# Side-chain replacements in a minibinder against OmpW

The target is the outer membrane protein OmpW from Alcanivoracaceae.

Target sequence: MKLRGQGKNAMALVALMAAGPALAHEAGDFIVRFGAIQVDPDVSSETFDSALPVVGGLGVDVDDDTQLGLTFAYMVTDAIGVELVGATPFTHDIILDTGGSGVVIGETSHLPPTLLAQYYAPSVGPVRAYLGAGINYTLFFDDSIDDAVVSPLLGGADADVKLSNSVGFAWEVGADVAINDNWLFNVSVWNIDIDTEARLYVNDARVDKIDVEIDPWVYMVGLGYRF

Starting binder sequence: MEELFKELKKELSAIAEEANKIADETYEYLVKKALEEGGEDLKEELKDILVQYKKAKVMTLVITFFGYNLIMFFEQMYKKKQ

Predicted structure:
């Protein structure tokens, strides 16, 4: 009988997973939610130095992107939870704001891990609404200018952009709708303070930097599993 | 550096596979043991065993997802600092 060796590891794993009864969000419950998550920036941008060619006097905009989201919540009490929000990396177009349709000049990617404290209102039938507040850290990476688009406009010069990382406040409103004892449908909305500095380089020399408030609305629809 | 992050992803996958294997083996053992005893509460006991098995599988998936997310985060932080 191999119970003693494998049994100890398995019993430890099972004991860890056997948190609390699967009732309407009680203390000790774990809730995982997954689905489509969209970051929809609400951009407010300074403008580049008016003396700069092509971009002078213009700001930037950032379009939306949709990825796979997964959140993990732990119920500290029957009404208070802690949530970690994760997603596959987002990639957004960087748009030069010409006052009209704009020109896509590059792209950026980011990971925005977010940690929130949550309050869950009493259930109304199968529905449990909640609100949350917390902090976001946004790591920008793979920032790039499309040289095929921009370099001809700059007489062949190489251009690049880099976005600074951001730490900011986040808040959330969401609702869980029970499907059965363990499964739920979820919709969530966040607003996240993401403030970054767009640093413009030409031939590897920084020629300007502007503050860009991205401050996205973030939407998620999906399913959840309550342990 | 870069090899380190690759190895961390590899180890996370290996840990997830082992956790799944342990969950499968535990489920099989507990079902077998419940059937051998054949008590009055057999149906409810089997149901509880299945619930705990599903919980273990889902939690393994969650930990793996956030583990990969964390490794990617630090990998990109490291690249940005260079």
């Amino acid at each position: 009988m191999k119970l003693r060796g494998q049994g100890k590891n398995a019993m430890a794993l099972v004991a860890l997973m056997a948190a609390g009864p699967a009732l309407a969000h009680e203390a000790g419950d774990f809730i995982v939610r997954f689905g489509a998550i969209q970051v929809d920036p609400d951009v407010s941008s300074e403008t580049f130095d008016s003396a700069l060619p092509v971009v002078g006097g213009l700001g930037v905009d950032v379009d939306d992107d949709t990825q796979l989201g997964l959140t993990f919540a732990y119920m500290v009490t029957d009404a208070i939870g802690v949530e970690l929000v994760g997603a596959t990396p987002f990639t957004h177009d960087i748009i030069l704001d010409t006052g009209g349709s704009g020109v896509v000049i590059g792209e950026t990617s980011h990971l925005p891990p977010t940690l929130l404290a949550q309050y869950y209102a009493p259930s109304v039938g199968p529905v449990r609404a909640y609100l949350g507040a917390g902090i976001n850290y946004t790591l920008f990476f793979d920032d790039s200018i499309d040289d095929a688009v921009v370099s001809p406009l700059l007489g062949g010069a190489d251009a690049d952009v880099k976005l600074s990382n951001s730490v900011g406040f986040a808040w959330e409103v969401g609702a869980d709708v029970a499907i059965n004892d363990n499964w739920l449908f979820n919709v969530s909305v966040w607003n996240i303070d993401i403030d970054t500095e767009a640093r413009l380089y030409v031939n590897d020399a920084r020629v300007d930097k502007i503050d860009v408030e991205i401050d996205p609305w973030v939407y998620m629809v999906g399913l959840g599993y309550r342990f | 550096m870069e090899e380190l992050f690759k190895e961390l992803k590899k180890e996370l996958s290996a840990i997830a596979e082992e956790a799944n294997k342990i969950a499968d083996e535990t489920y099989e053992y507990l079902v077998k043991k419940a059937l051998e005893e054949g008590g009055e509460d057999l149906k409810e006991e089997l149901k509880d065993i299945l619930v705990q098995y599903k919980k273990a599988k889902v939690m393994t998936l969650v930990i793996t997802f956030f583990g990969y997310n964390l490794i990617m985060f630090f990998e990109q932080m490291y690249k940005k600092k260079q």

All structures and binding outcomes described here were computed, and none was measured in an experiment.

## Along the binder's second helix

The first trial placed K55V/F73I on the binder, and predicted affinity decreased relative to the starting sequence. Lys55 had rested against target Tyr225 and Phe227, whereas valine reached only Phe227. Ile73 kept the phenylalanine's contacts with target Leu111 and Pro113 but lost Tyr137 and Leu139, and binder Val58 also lost target Tyr225. The shorter side chains probably covered too little surface, though neither replacement could be blamed alone.

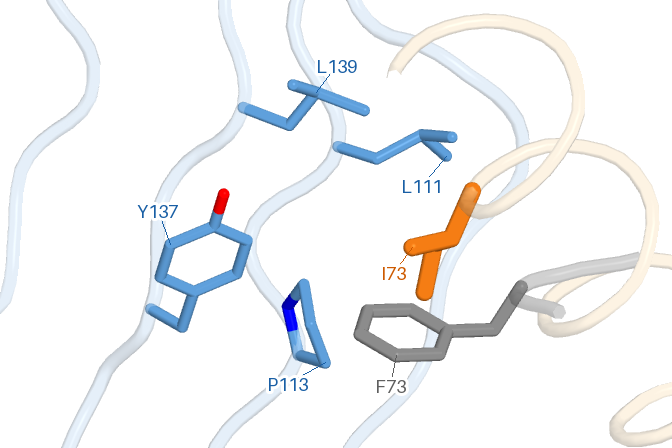
F73I beside target Leu111, Pro113, Tyr137 and Leu139, with the old side chain in gray, the new one in orange and target residues in blue. Throughout, dashed lines are the polar contacts of just the one model drawn; the text counts only contacts that most of the models share.

F65W weakened predicted binding to the target. Binder Phe65 had lain across target Leu68, Leu70, Gly86 and Ala87, but the tryptophan variant could not be placed reliably. Glycine and alanine can leave a shallow hollow among larger neighbors, and this one may have suited a phenyl ring better than a bulkier indole.

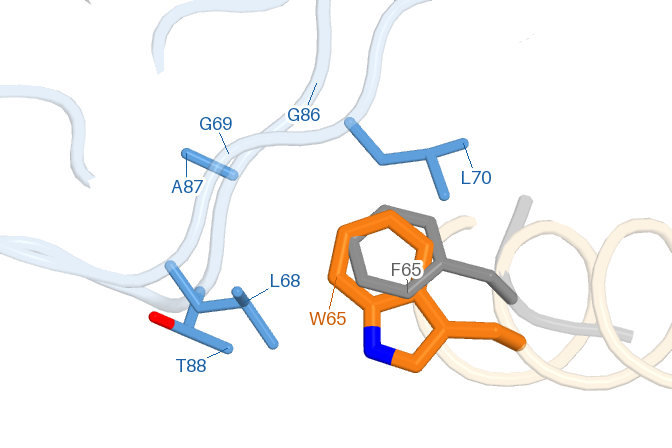
F65W with target Leu68, Gly69, Leu70, Gly86, Ala87 and Thr88.

The modelled complex with the binder bearing V62T was likely tighter than with the starting sequence. Valine had touched target Val32 and Phe72. Threonine, similar in shape but with a hydroxyl in place of a methyl, kept only Val32, which binder Val58 now reached too. This small rearrangement did not clearly explain the gain. The variant became the parent sequence, the best so far and the basis for further replacements.

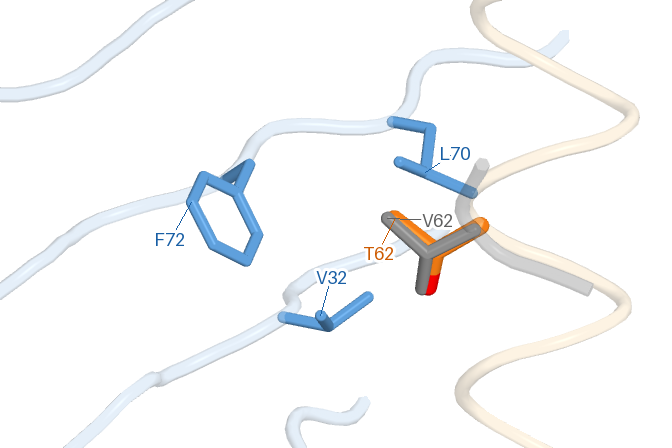
V62T with target Val32, Leu70 and Phe72.

## Outside the contact face

With K9Y/K81S on the binder, predicted affinity increased relative to the parent sequence. Neither position 9 in the first helix nor position 81 at the end of the second made lasting contact with the target, before or after. Binder Phe65 added a contact with target Gly69, but the cause of the gain, and each replacement's share, remained unclear. Both were carried forward.

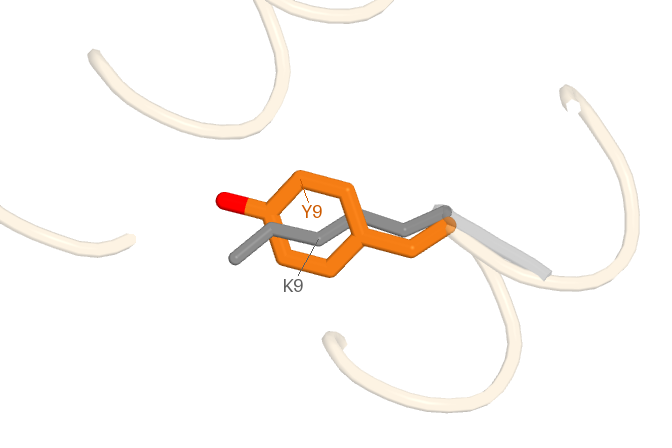
K9Y, with the old binder laid onto the new pose and no target residue near enough to draw.

## The hydrophobic face and its edges

M59Q/M77Q greatly weakened predicted binding. Binder Met59 had leaned on target Phe227, and Met77 on target Tyr137 and Leu139, while the variant had no dependable modelled position. Glutamine is about as long as methionine but ends in a polar amide, which is probably costly to bury against these side chains. The trial did not separate the two replacements.

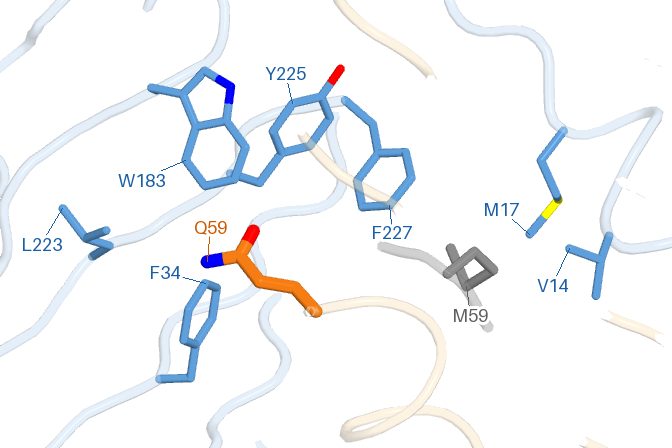
M59Q laid onto the earlier design's pose, with target residues including Trp183, Tyr225 and Phe227.

The computed complex bearing F65Y was likely looser than that of the parent sequence. Tyrosine kept most of the ring's packing, apart from target Gly69, and formed hydrogen bonds to the backbone of target Leu68, Gly86, Ala87 and Thr88. Elsewhere, binder Met72 gained target Leu111 and binder Val58 lost target Val32. New hydrogen bonds need not help: backbone groups in strands are usually already paired, and may not have repaid the cost of stripping water from the hydroxyl.

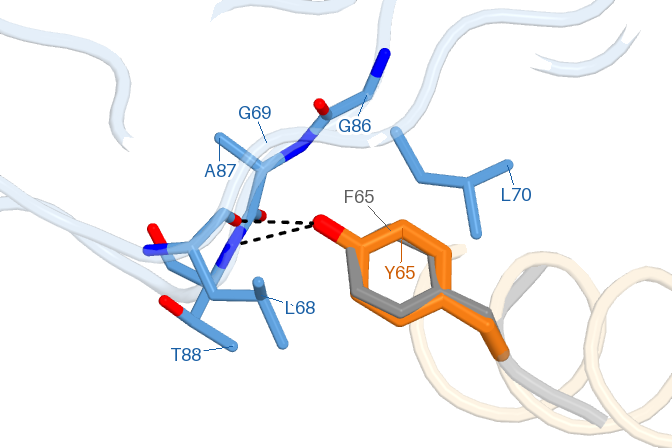
F65Y with target Leu68, Leu70, Gly86, Ala87 and Thr88.

With K54Q on the binder, predicted affinity rose above that of the parent sequence. Lysine had simply rested against target Tyr225. Glutamine kept that contact, hydrogen-bonded to the same tyrosine and reached target Trp183. Binder Val58 lost its own contact with Trp183, while binder Phe65 gained target Thr88. A neutral amide apparently suited this aromatic edge, where it could both pack and bond. K54Q joined the parent sequence.

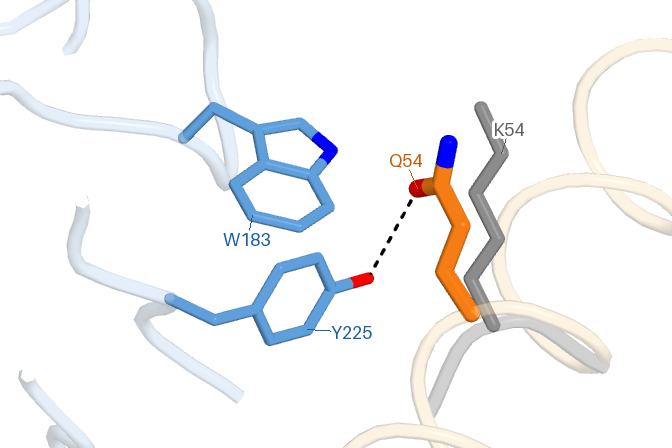
K54Q with target Trp183 and Tyr225.

N69R sharply weakened computed binding. Binder Asn69 had formed a hydrogen bond to the backbone of target Ala87, and no trustworthy arrangement emerged with arginine. A short amide can reach the backbone across a narrow gap, whereas the long, charged arginine probably found neither room nor a suitable partner.

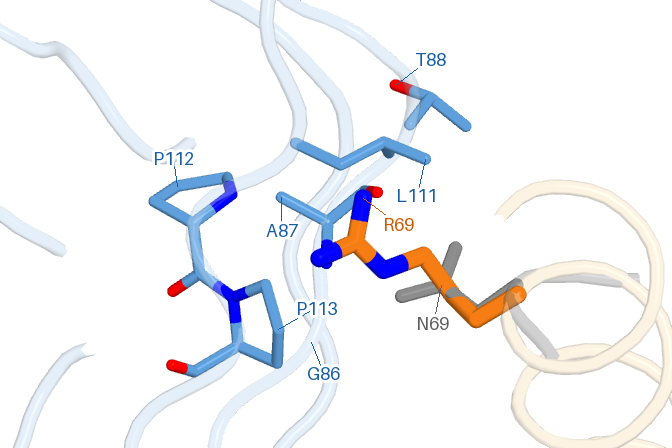
N69R laid onto the earlier design's pose, near target Gly86, Ala87, Thr88, Leu111 and Pro113.

The modelled complex with M59F was likely looser than with the parent sequence. Phenylalanine touched target Phe227, just as methionine had, so the contacts did not explain the loss. One possibility is that flexible methionine fitted against the target's ring more easily than a second rigid ring could.

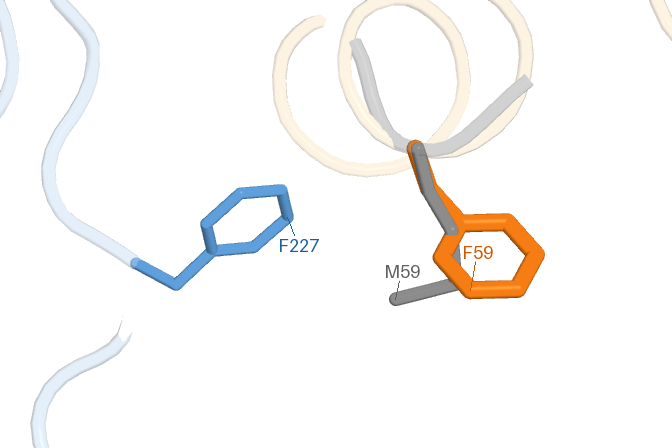
M59F beside target Phe227.

The binder carrying V58T/F66N fell far below the parent sequence in predicted affinity. Val58 had contacted target Val32, Tyr225 and Phe227, and Phe66 had covered target Leu70, Thr71, Phe72 and Leu84. The variant's placement was too uncertain to assign contacts. Both replacements brought polar groups to largely nonpolar patches, and one also removed a broad ring, so either or both could have been responsible.

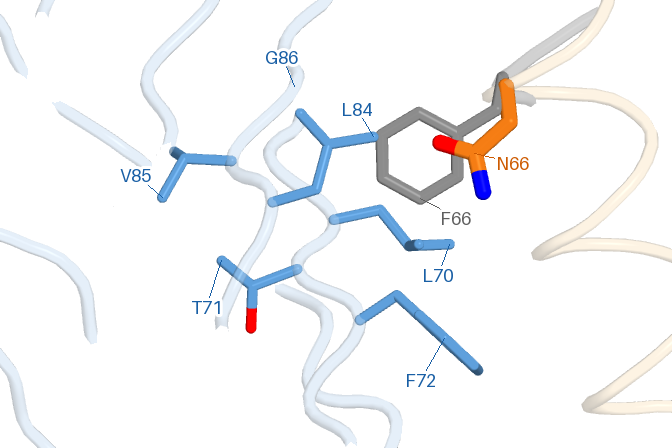
F66N laid onto the earlier design's pose, near target Leu70, Thr71, Phe72 and Leu84.

## The polar end of the interface

K80F weakened predicted binding to the target. Binder Lys80 had hydrogen-bonded to the backbone of target Phe140 and Leu163, and had both bonded to and lain against target Asn165. Phenylalanine made no persistent contact. This site appeared to reward a long side chain tipped with a hydrogen-bond donor, which a phenyl ring lacks.

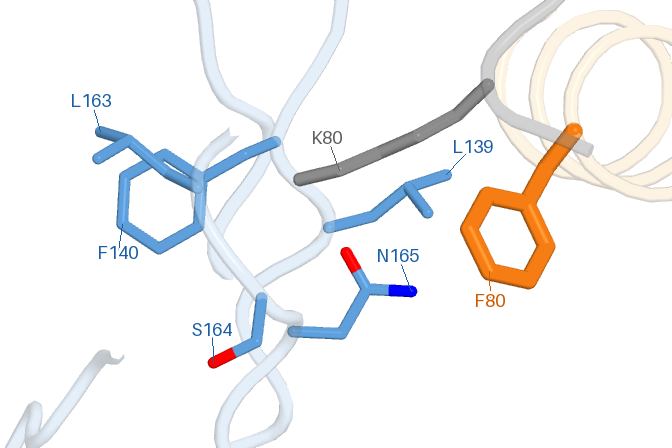
K80F with target Leu139, Phe140, Leu163, Ser164 and Asn165.

## The central aromatic pair

F65W was tried again, now on the updated parent sequence, and the predicted complex was likely looser. This time the tryptophan could be placed: it touched target Leu68, Leu70 and Thr88 but lost the phenylalanine's contacts with Gly69, Gly86 and Ala87. Binder Leu61 also came away from target Phe34 and Leu70. This suggested that the larger ring rode above the small residues and held the neighboring helix turn off the surface.

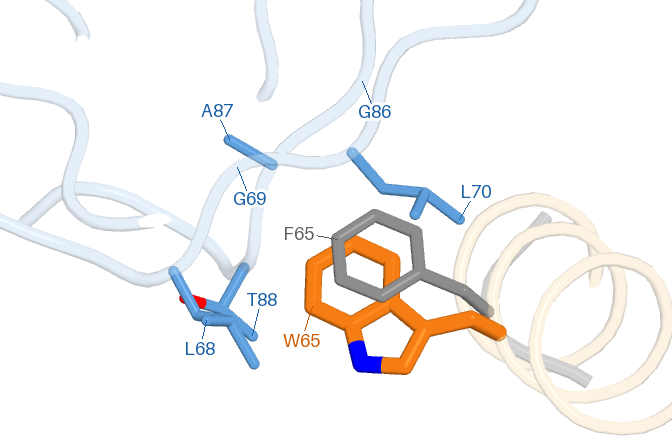
F65W with target Leu68, Gly69, Leu70, Gly86, Ala87 and Thr88.

With F65K on the binder, computed affinity dropped steeply relative to the parent sequence. Phenylalanine had spanned target Leu68 to Leu70 and Gly86 to Thr88, whereas the lysine variant yielded no convincing complex. Lysine presumably gave up the flat packing surface while bringing a charge to a patch with nothing to balance it.

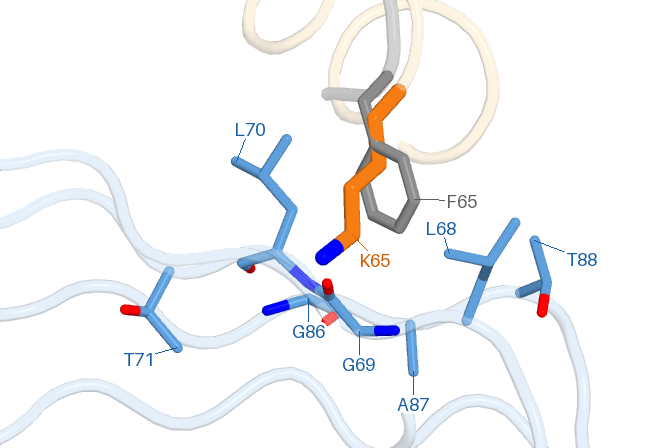
F65K laid onto the earlier design's pose, near target Leu68 to Thr71 and Gly86 to Thr88.

F66R greatly weakened predicted binding. The binder's ring had sat among target Leu70, Thr71, Phe72 and Leu84, and with arginine the binding position became uncertain. As with the earlier variant containing F66N, a polar side chain seemed a poor substitute on this mostly hydrophobic surface.

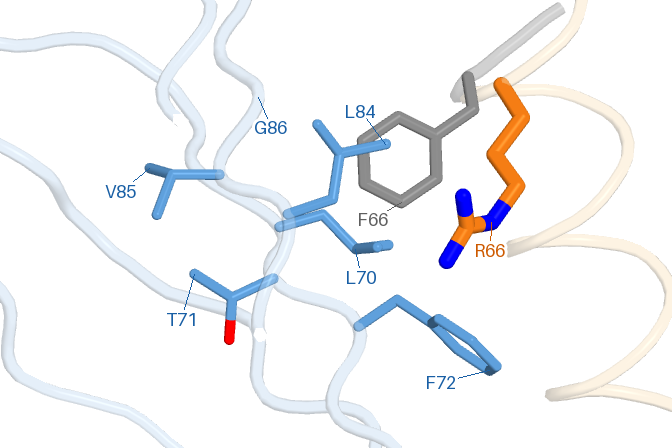
F66R laid onto the earlier design's pose, near target Leu70, Thr71, Phe72 and Leu84.

## The flanks of the binding helix

The modelled complex bearing T60V was likely about as tight as that of the parent sequence. Neither threonine nor valine at binder position 60 engaged the target consistently, so exchanging a hydroxyl for a methyl probably had little to act on. Thr60 was retained.

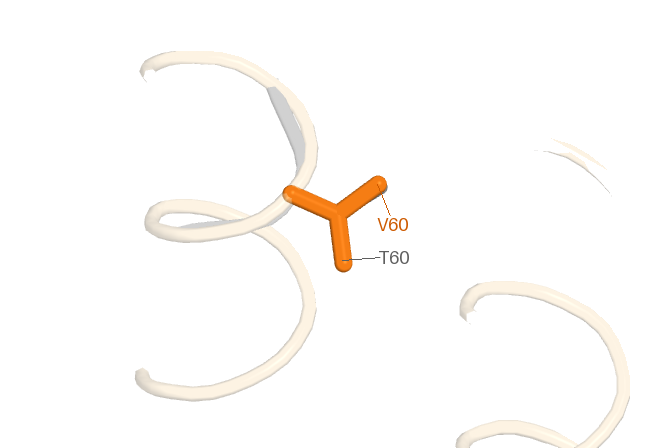
T60V, with no target residue near enough to draw.

With Q76M on the binder, predicted affinity roughly matched that of the parent sequence. Glutamine had touched target Leu139 and Phe141, while methionine touched only Phe141. Binder Phe73 gained target Leu111, and binder Lys80 lost its packing against target Asn165. These small shifts may have offset each other, and the replacement was not kept.

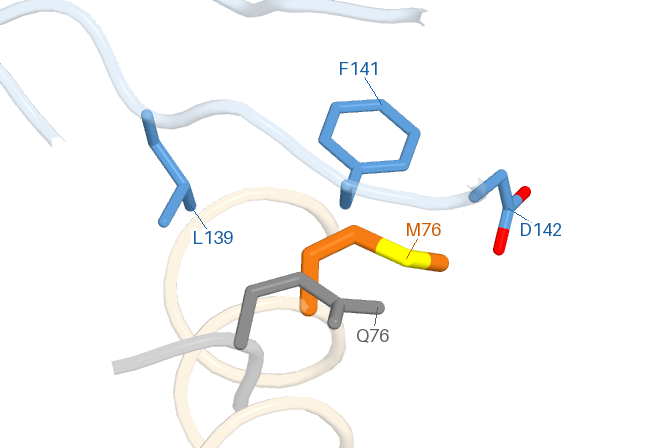
Q76M with target Leu139, Phe141 and Asp142.

## The whole interface

The best design carried K9Y/K54Q/V62T/K81S, and its predicted binding was far better than that of the starting sequence, with a confidently modelled interface.

Final binder sequence: MEELFKELYKELSAIAEEANKIADETYEYLVKKALEEGGEDLKEELKDILVQYQKAKVMTLTITFFGYNLIMFFEQMYKKSQ

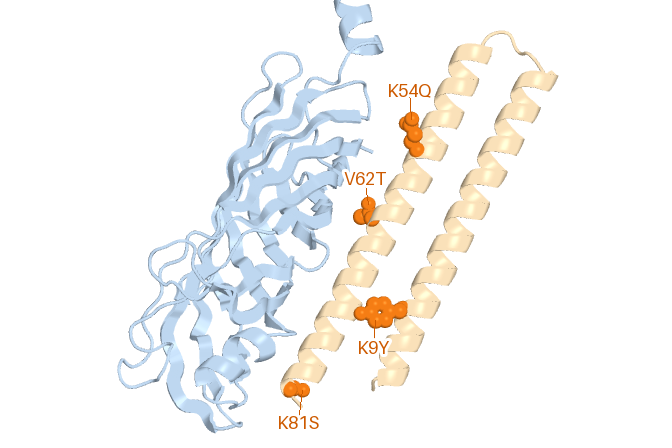
The final complex, with the target in pale blue, the binder in pale orange and the side chains that differ from the start as orange spheres.

The predictions favored a helix laying a hydrophobic face across the target's strands. At its center, they preferred binder Phe65 over the hollow around target Gly69, Gly86 and Ala87, and binder Phe66 against target Leu70, Phe72 and Leu84. Nearby on the binder, methionine was favored over phenylalanine at 59, and threonine over valine at 62. Binder Lys55, Val58, Phe73 and Met77 extended the packing, although they were tested only in paired replacements.

Polar side chains were favored where they had specific partners: binder Gln54 with target Tyr225, binder Asn69 with the backbone of target Ala87, and binder Lys80 with target Asn165 and the backbone of Phe140 and Leu163. Binder positions 60 and 76 tolerated the more hydrophobic residues tried, without benefit.

The predictions argued most strongly against positive charge at binder positions 65, 66 or 69, and against paired polar replacements at 58 and 66 or at 59 and 77. They also disfavored a larger or hydroxyl-bearing ring at 65, shortening 55 and 73 together, and trading the hydrogen bonds of Lys80 for a nonpolar ring.